# Editing a nanobody against a DUF7660 protein from Nonomuraea

The starting design is a nanobody that rests all three CDR loops on a largely helical site of its target, a DUF7660 domain-containing protein from Nonomuraea. Every structure and outcome here is a prediction, with no binding measurements behind it.

Target: MNLYQQADQVVTRQDLARLIAAMAEAAESPESSNWENITLPQFLEALAAWTDGMDGYFRNQGMAEPEQPSWWLIAQMLTAATIYE

Starting nanobody: EVQLVESGGGLVQPGGSLRLSCTASGMYGLIVAYGWYRQAPGNQRELAATIINPENTKYADSVKGRFTISRDKNTVYLQMNSLKPEDTAVYYCHLNELVKRGDYEDYWGQGTQVTVSS

In silico complex, binder last:
Amino acid sequence: MNLYQQADQVVTRQDLARLIAAMAEAAESPESSNWENITLPQFLEALAAWTDGMDGYFRNQGMAEPEQPSWWLIAQMLTAATIYE
Amino acid sequence: EVQLVESGGGLVQPGGSLRLSCTASGMYGLIVAYGWYRQAPGNQRELAATIINPENTKYADSVKGRFTISRDKNTVYLQMNSLKPEDTAVYYCHLNELVKRGDYEDYWGQGTQVTVSS
């Protein structure tokens, strides 16, 4: 199961913690993990951009942004930030 | 390669119920949403229902209150109640993945026939 599949299955705070731990492991070998944002500043910049634009997920499906983020949504933002700008 | 396998279609009388299932495998990118689309003969494929997570669902007006979409991990369901002849169509499971920023990919199942007839 890749990180995106694991992120999709996040439901609880504990699931999110396990995902982040797996991301930390993957960060030790960014080339084999397909990470593109391999420095801390690059990753944080990408994460900020994805968090700021998270309504795009919902608009892509014709939905409104929820009032409260879920642990699932946080997981999606974190994993998107590894590869996408 | 992404594969979507549907089941649960069939012949049912008006007012009856069916439950469609779809199991997804082979995903590589970031999973955005699952859905069910339908296509009646001579028509374009149209959305019946979509789900991002249990808190975020969307239904076509024609099925609201009768259909319920749900998911359990990589399996998506469509509970269809109070079926009408107008619901007769091939129902396609749908998966939307984000493969890079701004690049969404759509994947489709083979379809399962639902026929509502007396």

Numbering runs sequentially along each chain. In CDR1, Tyr28 hydrogen-bonds to the target's Asn34, while Leu30 lies against its Tyr4, Tyr57, Gln76 and Ala80. CDR2's Ile52 nestles among target residues Phe58, Gln61, Met63 and Trp72. In CDR3, Asn96 hydrogen-bonds to the target's Asn60 and Gln61, and Leu98 meets its Trp50. Each mutant is built on and compared with the baseline, the best design so far.

## Gly29Tyr

Gly29Tyr improves predicted binding. This CDR1 glycine only grazes the target's Tyr4, whereas tyrosine lies against Tyr4, Asn34 and Ile83 and hydrogen-bonds to the Asn34 backbone. The binder's neighbouring Tyr28 gains contacts too, so the ring probably both fills empty space and helps seat the loop. This mutant becomes the baseline.

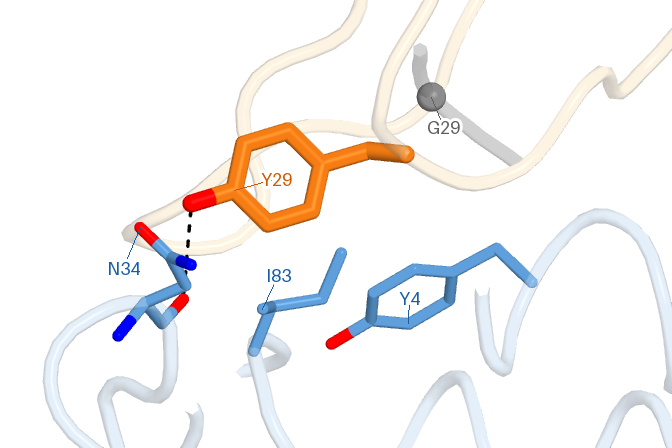
Gly29Tyr with the old side chain in gray, the new one in orange, and the target's Tyr4, Asn34 and Ile83 in blue. Each close-up shows one of several predicted models, with close polar atoms joined by dashes; the description keeps to bonds found in a majority of the models.

## Lys58Arg + Leu98Trp + Gly102Pro

Lys58Arg + Leu98Trp + Gly102Pro is predicted to be very harmful. In CDR2, Arg58 loses the target's Met63. In CDR3, Trp98 adds the target's Trp50 and Tyr84, but Pro102 gives up glycine's backbone hydrogen bond to its Ile83. Proline lacks an amide hydrogen and restricts the backbone, making it a plausible but unproven culprit.

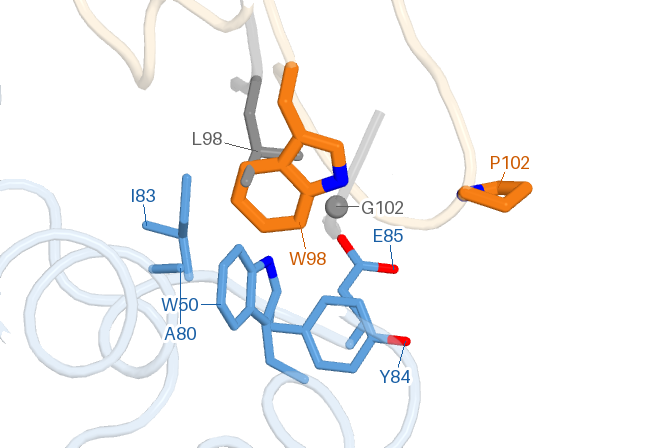
Leu98Trp and Gly102Pro with target residues Trp50, Ala80, Ile83, Tyr84 and Glu85.

## Thr50Val

With Thr50Val, predicted binding is essentially unchanged. The CDR2 threonine skims the target's Gln61 and Met63, and the similarly shaped valine settles against Met63. The hydroxyl appears dispensable here, but removing it brings no clear gain, so threonine stays.

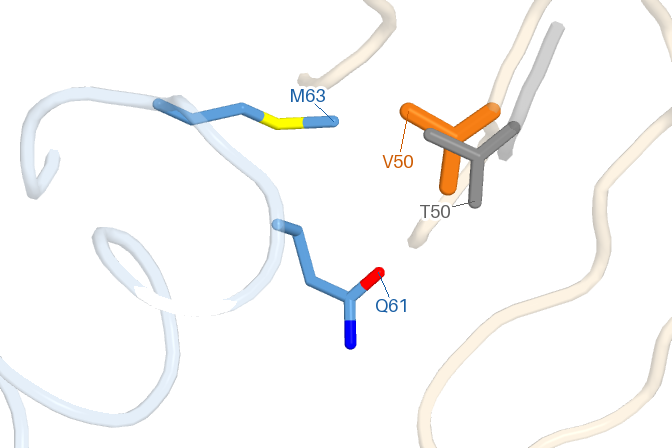
Thr50Val beside the target's Gln61 and Met63.

## Tyr104Phe

Tyr104Phe is predicted to be harmless. This CDR3 ring trades a faint touch on the target's Tyr57 for contact with its Trp50, while the binder's Asn96 loses a hydrogen bond. The tyrosine hydroxyl seems to contribute little, and the baseline stands.

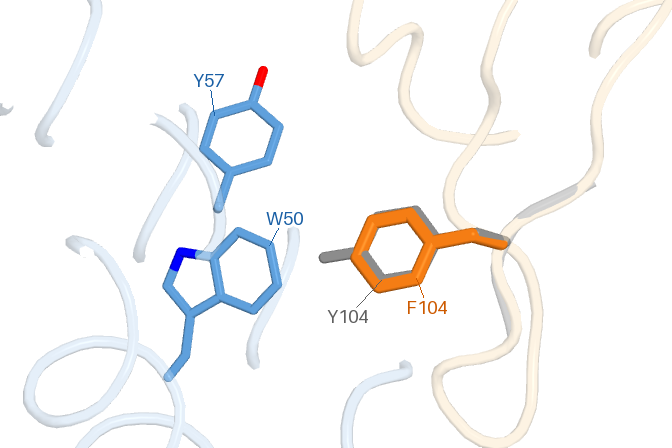
Tyr104Phe with the target's Trp50 and Tyr57.

## Tyr29Thr + Lys100Ala

Predicted binding is sharply reduced by Tyr29Thr + Lys100Ala. Threonine hardly reaches the target's Tyr4 and loses Asn34 and Ile83. In CDR3, alanine gives up lysine's hydrogen bond to the target's Ser33 backbone and its contacts with Asn34 and Trp35. Both replacements look too short for this patch, though their effects cannot be separated.

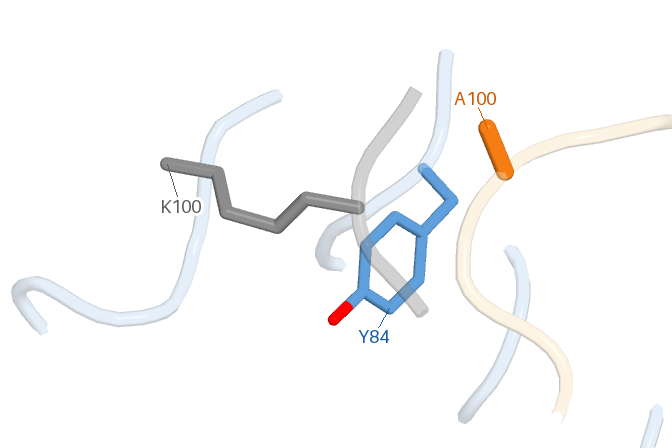
Lys100Ala near the target's Tyr84, with the old binder laid onto the new pose.

## Tyr29Arg

Tyr29Arg reduces predicted binding. Arginine keeps the target's Tyr4 and Ile83 and the hydrogen bond to its Asn34 backbone, even adding a salt bridge to Glu36. However, it no longer lies against Asn34, and the binder's Tyr28 loses the target's Asn2 and Tyr4. A flat ring may support this loop better than a flexible, charged chain.

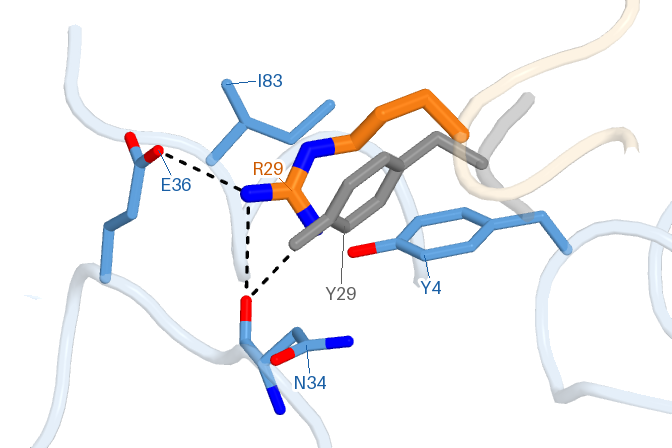
Tyr29Arg among target residues Tyr4, Asn34, Glu36 and Ile83.

## Tyr28Phe + Leu98Val

The pair Tyr28Phe + Leu98Val is predicted to be harmful. Without the hydroxyl, Phe28 still touches the target's Asn34 but no longer hydrogen-bonds to it, and contacts with Asn2 and Tyr4 vanish. The shorter Val98 exchanges the target's Ala80 and Ile83 for Trp50. Either edit could be responsible.

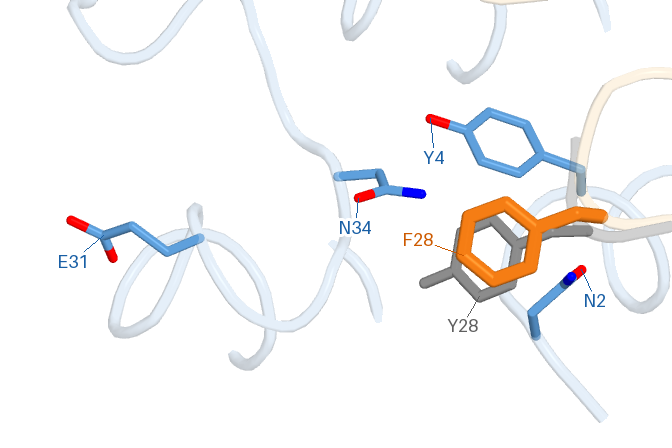
Tyr28Phe with the target's Asn2, Tyr4, Glu31 and Asn34.

## Tyr28Val + Lys58Arg + Asn96Pro

Tyr28Val + Lys58Arg + Asn96Pro greatly reduces predicted binding. The mutant cannot be placed reliably on the target, so there are no new contacts to interpret. In the baseline, these positions engage the target's Asn2, Tyr4 and Asn34, its Gly62 and Met63, and its Gln61, respectively, so every CDR is disturbed at once.

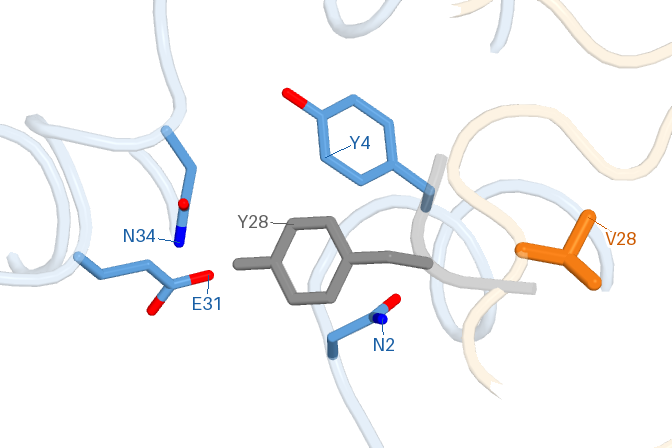
Tyr28Val laid onto the earlier design's pose, beside the target's Asn2, Tyr4, Glu31 and Asn34.

## Val32Tyr

Val32Tyr is predicted to be harmful. The CDR1 valine sits against the target's Tyr57 and Gln61. Tyrosine retains Tyr57, hydrogen-bonds to its backbone and reaches Asn60, but leaves Gln61, as does the binder's Asn96. Although binder Thr50 gains a bond to that glutamine, the larger ring may disturb a fit that suits valine.

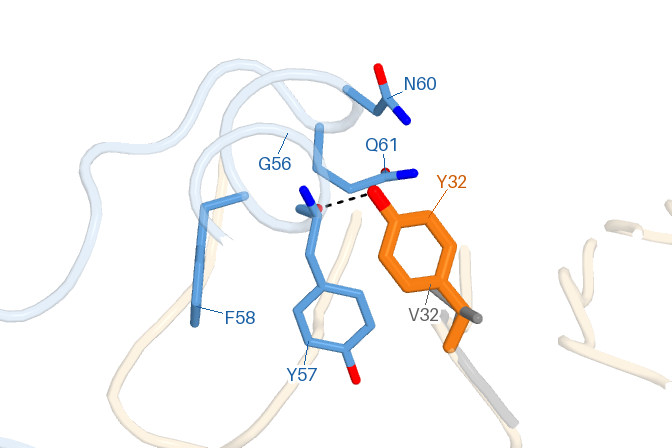
Val32Tyr alongside target residues Gly56, Tyr57, Phe58, Asn60 and Gln61.

## Leu98Ile + Arg101Gln

Leu98Ile + Arg101Gln leaves predicted binding about unchanged. Ile98 shifts from the target's Ala80 and Ile83 to its Trp50 and Tyr57. Gln101, also in CDR3, keeps the target's Glu85 and the backbone hydrogen bond to Ile83, and adds Glu36. That bond needs no particular charge, which may explain the tolerance. Neither edit is kept.

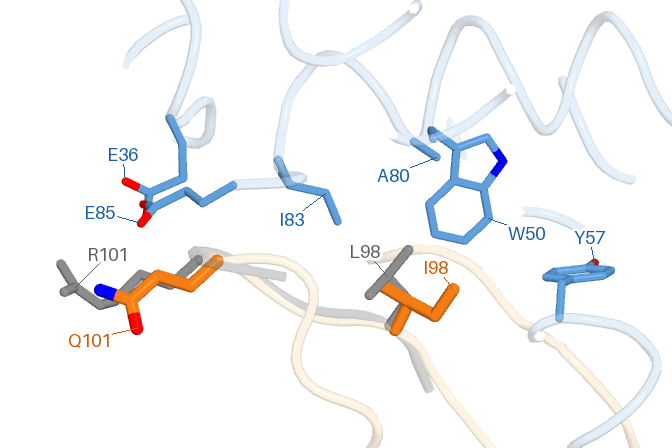
Arg101Gln and Leu98Ile with the target's Glu36, Trp50, Tyr57, Ala80, Ile83 and Glu85.

## Leu30Phe

Predicted binding is reduced with Leu30Phe. Leucine touches the target's Tyr4 and Ala80; phenylalanine keeps Ala80 but swaps Tyr4 for Tyr57 and Gln76. The binder's Leu98 also loses the target's Ala80, suggesting that the ring crowds this hydrophobic patch.

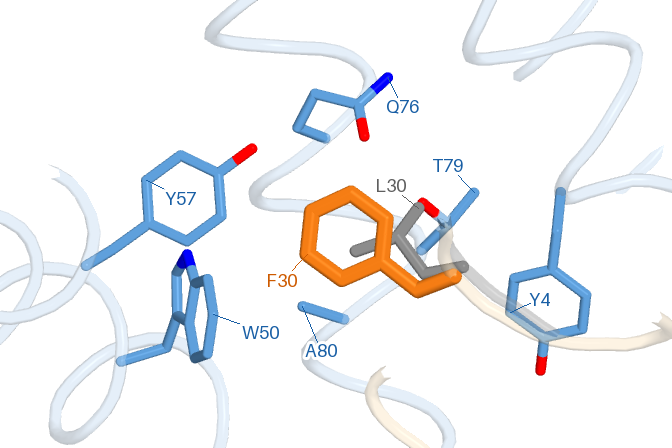
Leu30Phe amid target residues Tyr4, Trp50, Tyr57, Gln76, Thr79 and Ala80.

## Tyr28His + Tyr29Leu

Together, Tyr28His + Tyr29Leu are predicted to be harmful. His28 only brushes the target's Tyr4, and Leu29 its Tyr4 and Tyr84. The tyrosines' hydrogen bonds to the target's Asn2 and Asn34 disappear. New bonds elsewhere apparently cannot make up for this looser CDR1.

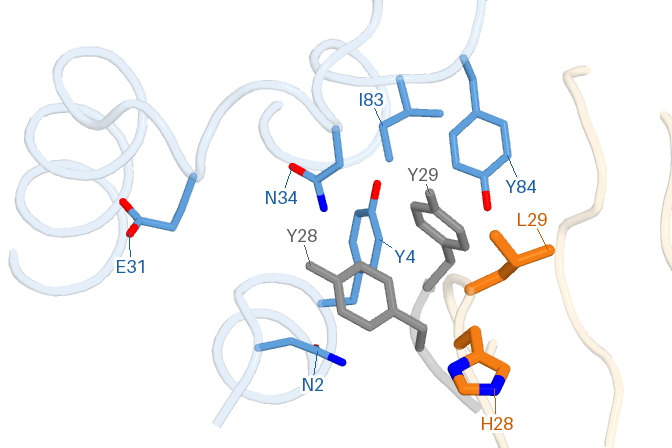
Tyr28His and Tyr29Leu with the target's Asn2, Tyr4, Glu31, Asn34, Ile83 and Tyr84.

## Leu30Ile + Asn56Leu

Leu30Ile + Asn56Leu is predicted to be helpful. Isoleucine preserves the target's Tyr4 and Ala80 and adds Thr79. In CDR2, Leu56 meets the target's Phe58 as asparagine did, but offers that ring a nonpolar partner. Either change could outweigh the contacts lost by the binder's Leu98 and Lys100, and both enter the baseline.

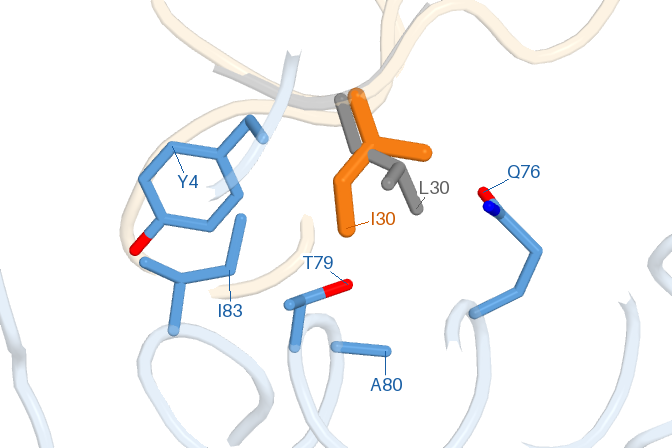
Leu30Ile with target residues Tyr4, Gln76, Thr79, Ala80 and Ile83.

## Tyr29Phe + Ile30Gly + Val32Leu

Predicted binding is heavily reduced by Tyr29Phe + Ile30Gly + Val32Leu. Phe29 holds the target's Tyr4 and Ile83 but loses Asn34, hydrogen bond included. Gly30 has no side chain to reach the target's Thr79 and Ala80, and Leu32 leaves Gln61 and scarcely meets Tyr57. All three thin CDR1's contacts, so none can be singled out.

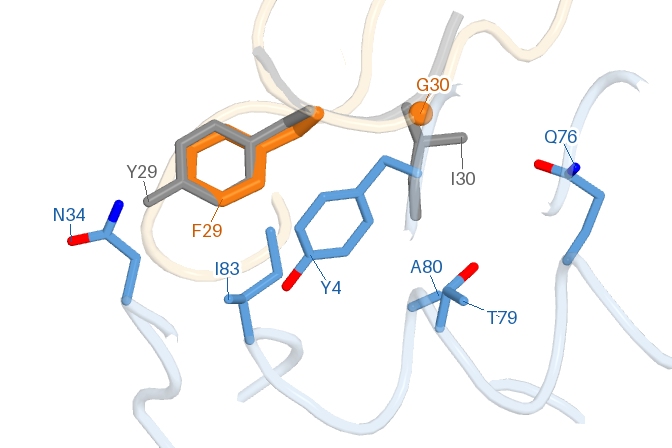
Tyr29Phe and Ile30Gly with the target's Tyr4, Asn34, Gln76, Thr79, Ala80 and Ile83.

## Tyr28Trp + Val32Ile + Gly102Pro

Tyr28Trp + Val32Ile + Gly102Pro is predicted to be severely harmful. No dependable bound structure emerges, so contacts cannot explain the result. The edits enlarge two CDR1 side chains and put proline where the binder's backbone bonds to the target's Ile83, and any of these could matter.

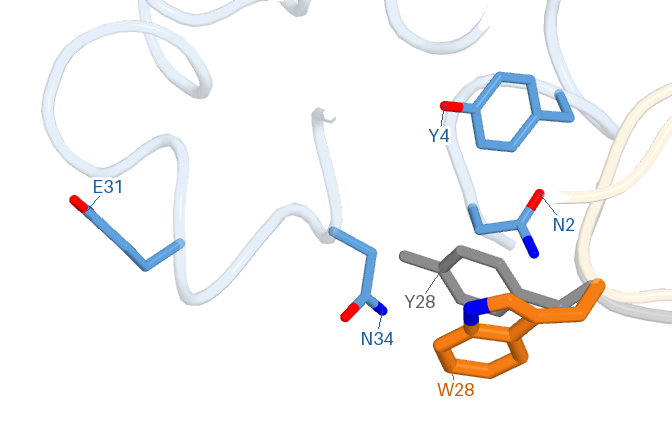
Tyr28Trp beside the target's Asn2, Tyr4, Glu31 and Asn34.

## Asn96Lys

Asn96Lys leaves predicted binding effectively unchanged. Asparagine hydrogen-bonds to the target's Gln61, while lysine simply rests against it. The exchange appears to be an even one, and the baseline stays.

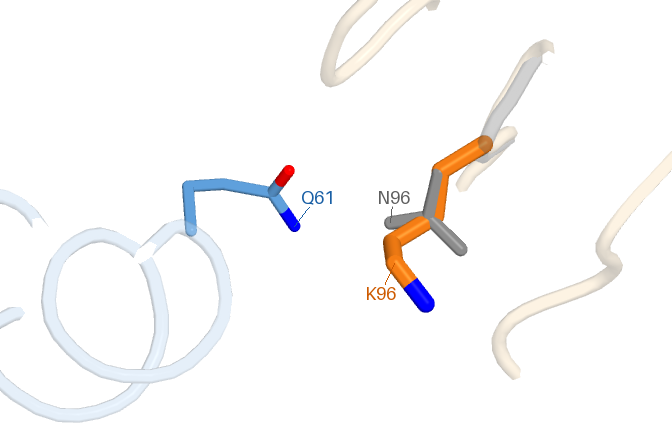
Asn96Lys next to the target's Gln61.

## Asn53His + Asn96Lys + Leu98Phe

Predicted binding is improved by Asn53His + Asn96Lys + Leu98Phe. In CDR2, His53 turns a glancing touch on the target's Trp72 into close contact and a hydrogen bond. Lys96 now bonds to the target's Asn60. Phe98 extends leucine's contact with the target's Trp50 to Tyr57, Ala80, Ile83 and Tyr84, a largely aromatic surface suited to a ring. Since Asn96Lys alone makes no clear difference, the gain probably involves one or both of the other edits. All three are kept.

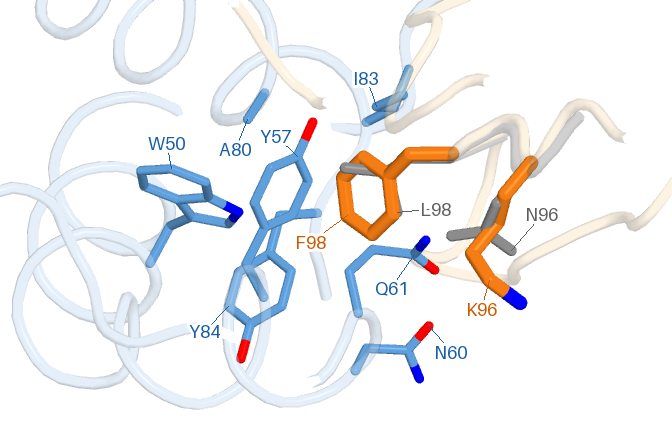
Leu98Phe and Asn96Lys with target residues Trp50, Tyr57, Asn60, Gln61, Ala80, Ile83 and Tyr84.

## The resulting design

The best design carries Gly29Tyr + Leu30Ile + Asn53His + Asn56Leu + Asn96Lys + Leu98Phe. Its predicted binding is greatly improved over the start, and its interface is modelled with confidence.

Final nanobody: EVQLVESGGGLVQPGGSLRLSCTASGMYYIIVAYGWYRQAPGNQRELAATIIHPELTKYADSVKGRFTISRDKNTVYLQMNSLKPEDTAVYYCHLKEFVKRGDYEDYWGQGTQVTVSS

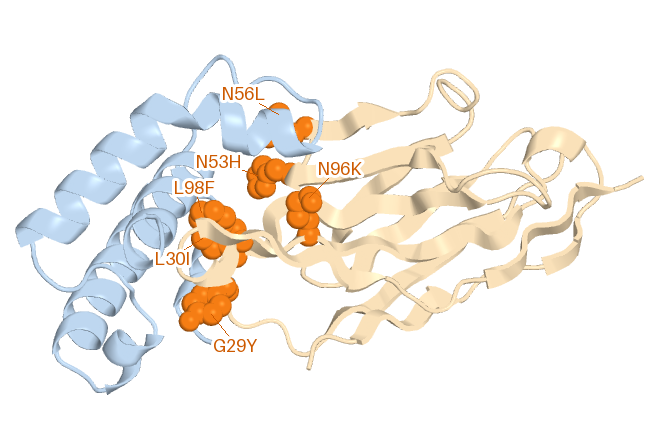
The whole final complex, with the target in pale blue, the binder in pale orange and side chains that differ from the start as orange spheres.

## What this target wants

The predictions favor tyrosines at binder positions 28 and 29, combining ring contact with hydrogen bonds around the target's Asn2, Tyr4 and Asn34. The evidence is strongest at 29, where edits were tested alone. Positions 30 and 32 suit modest aliphatic side chains, such as isoleucine and valine.

On evidence from combined edits, the predictions also favor Phe98 on the target's Trp50 patch, and His53 and Leu56 joining Ile52 around its Trp72. The modelled interface further draws on Lys100 near the target's Ser33 and Glu36, backbone bonds from positions 101 and 102 to its Ile83, and a salt bridge from framework Arg71 to its Asp8. Positions 50, 96, 101 and 104 tolerate some change.

The predictions argue against replacing either CDR1 tyrosine or placing aromatic rings at 30 or 32. Proline at 96 or 102 is also suspect, though it appears only alongside other edits.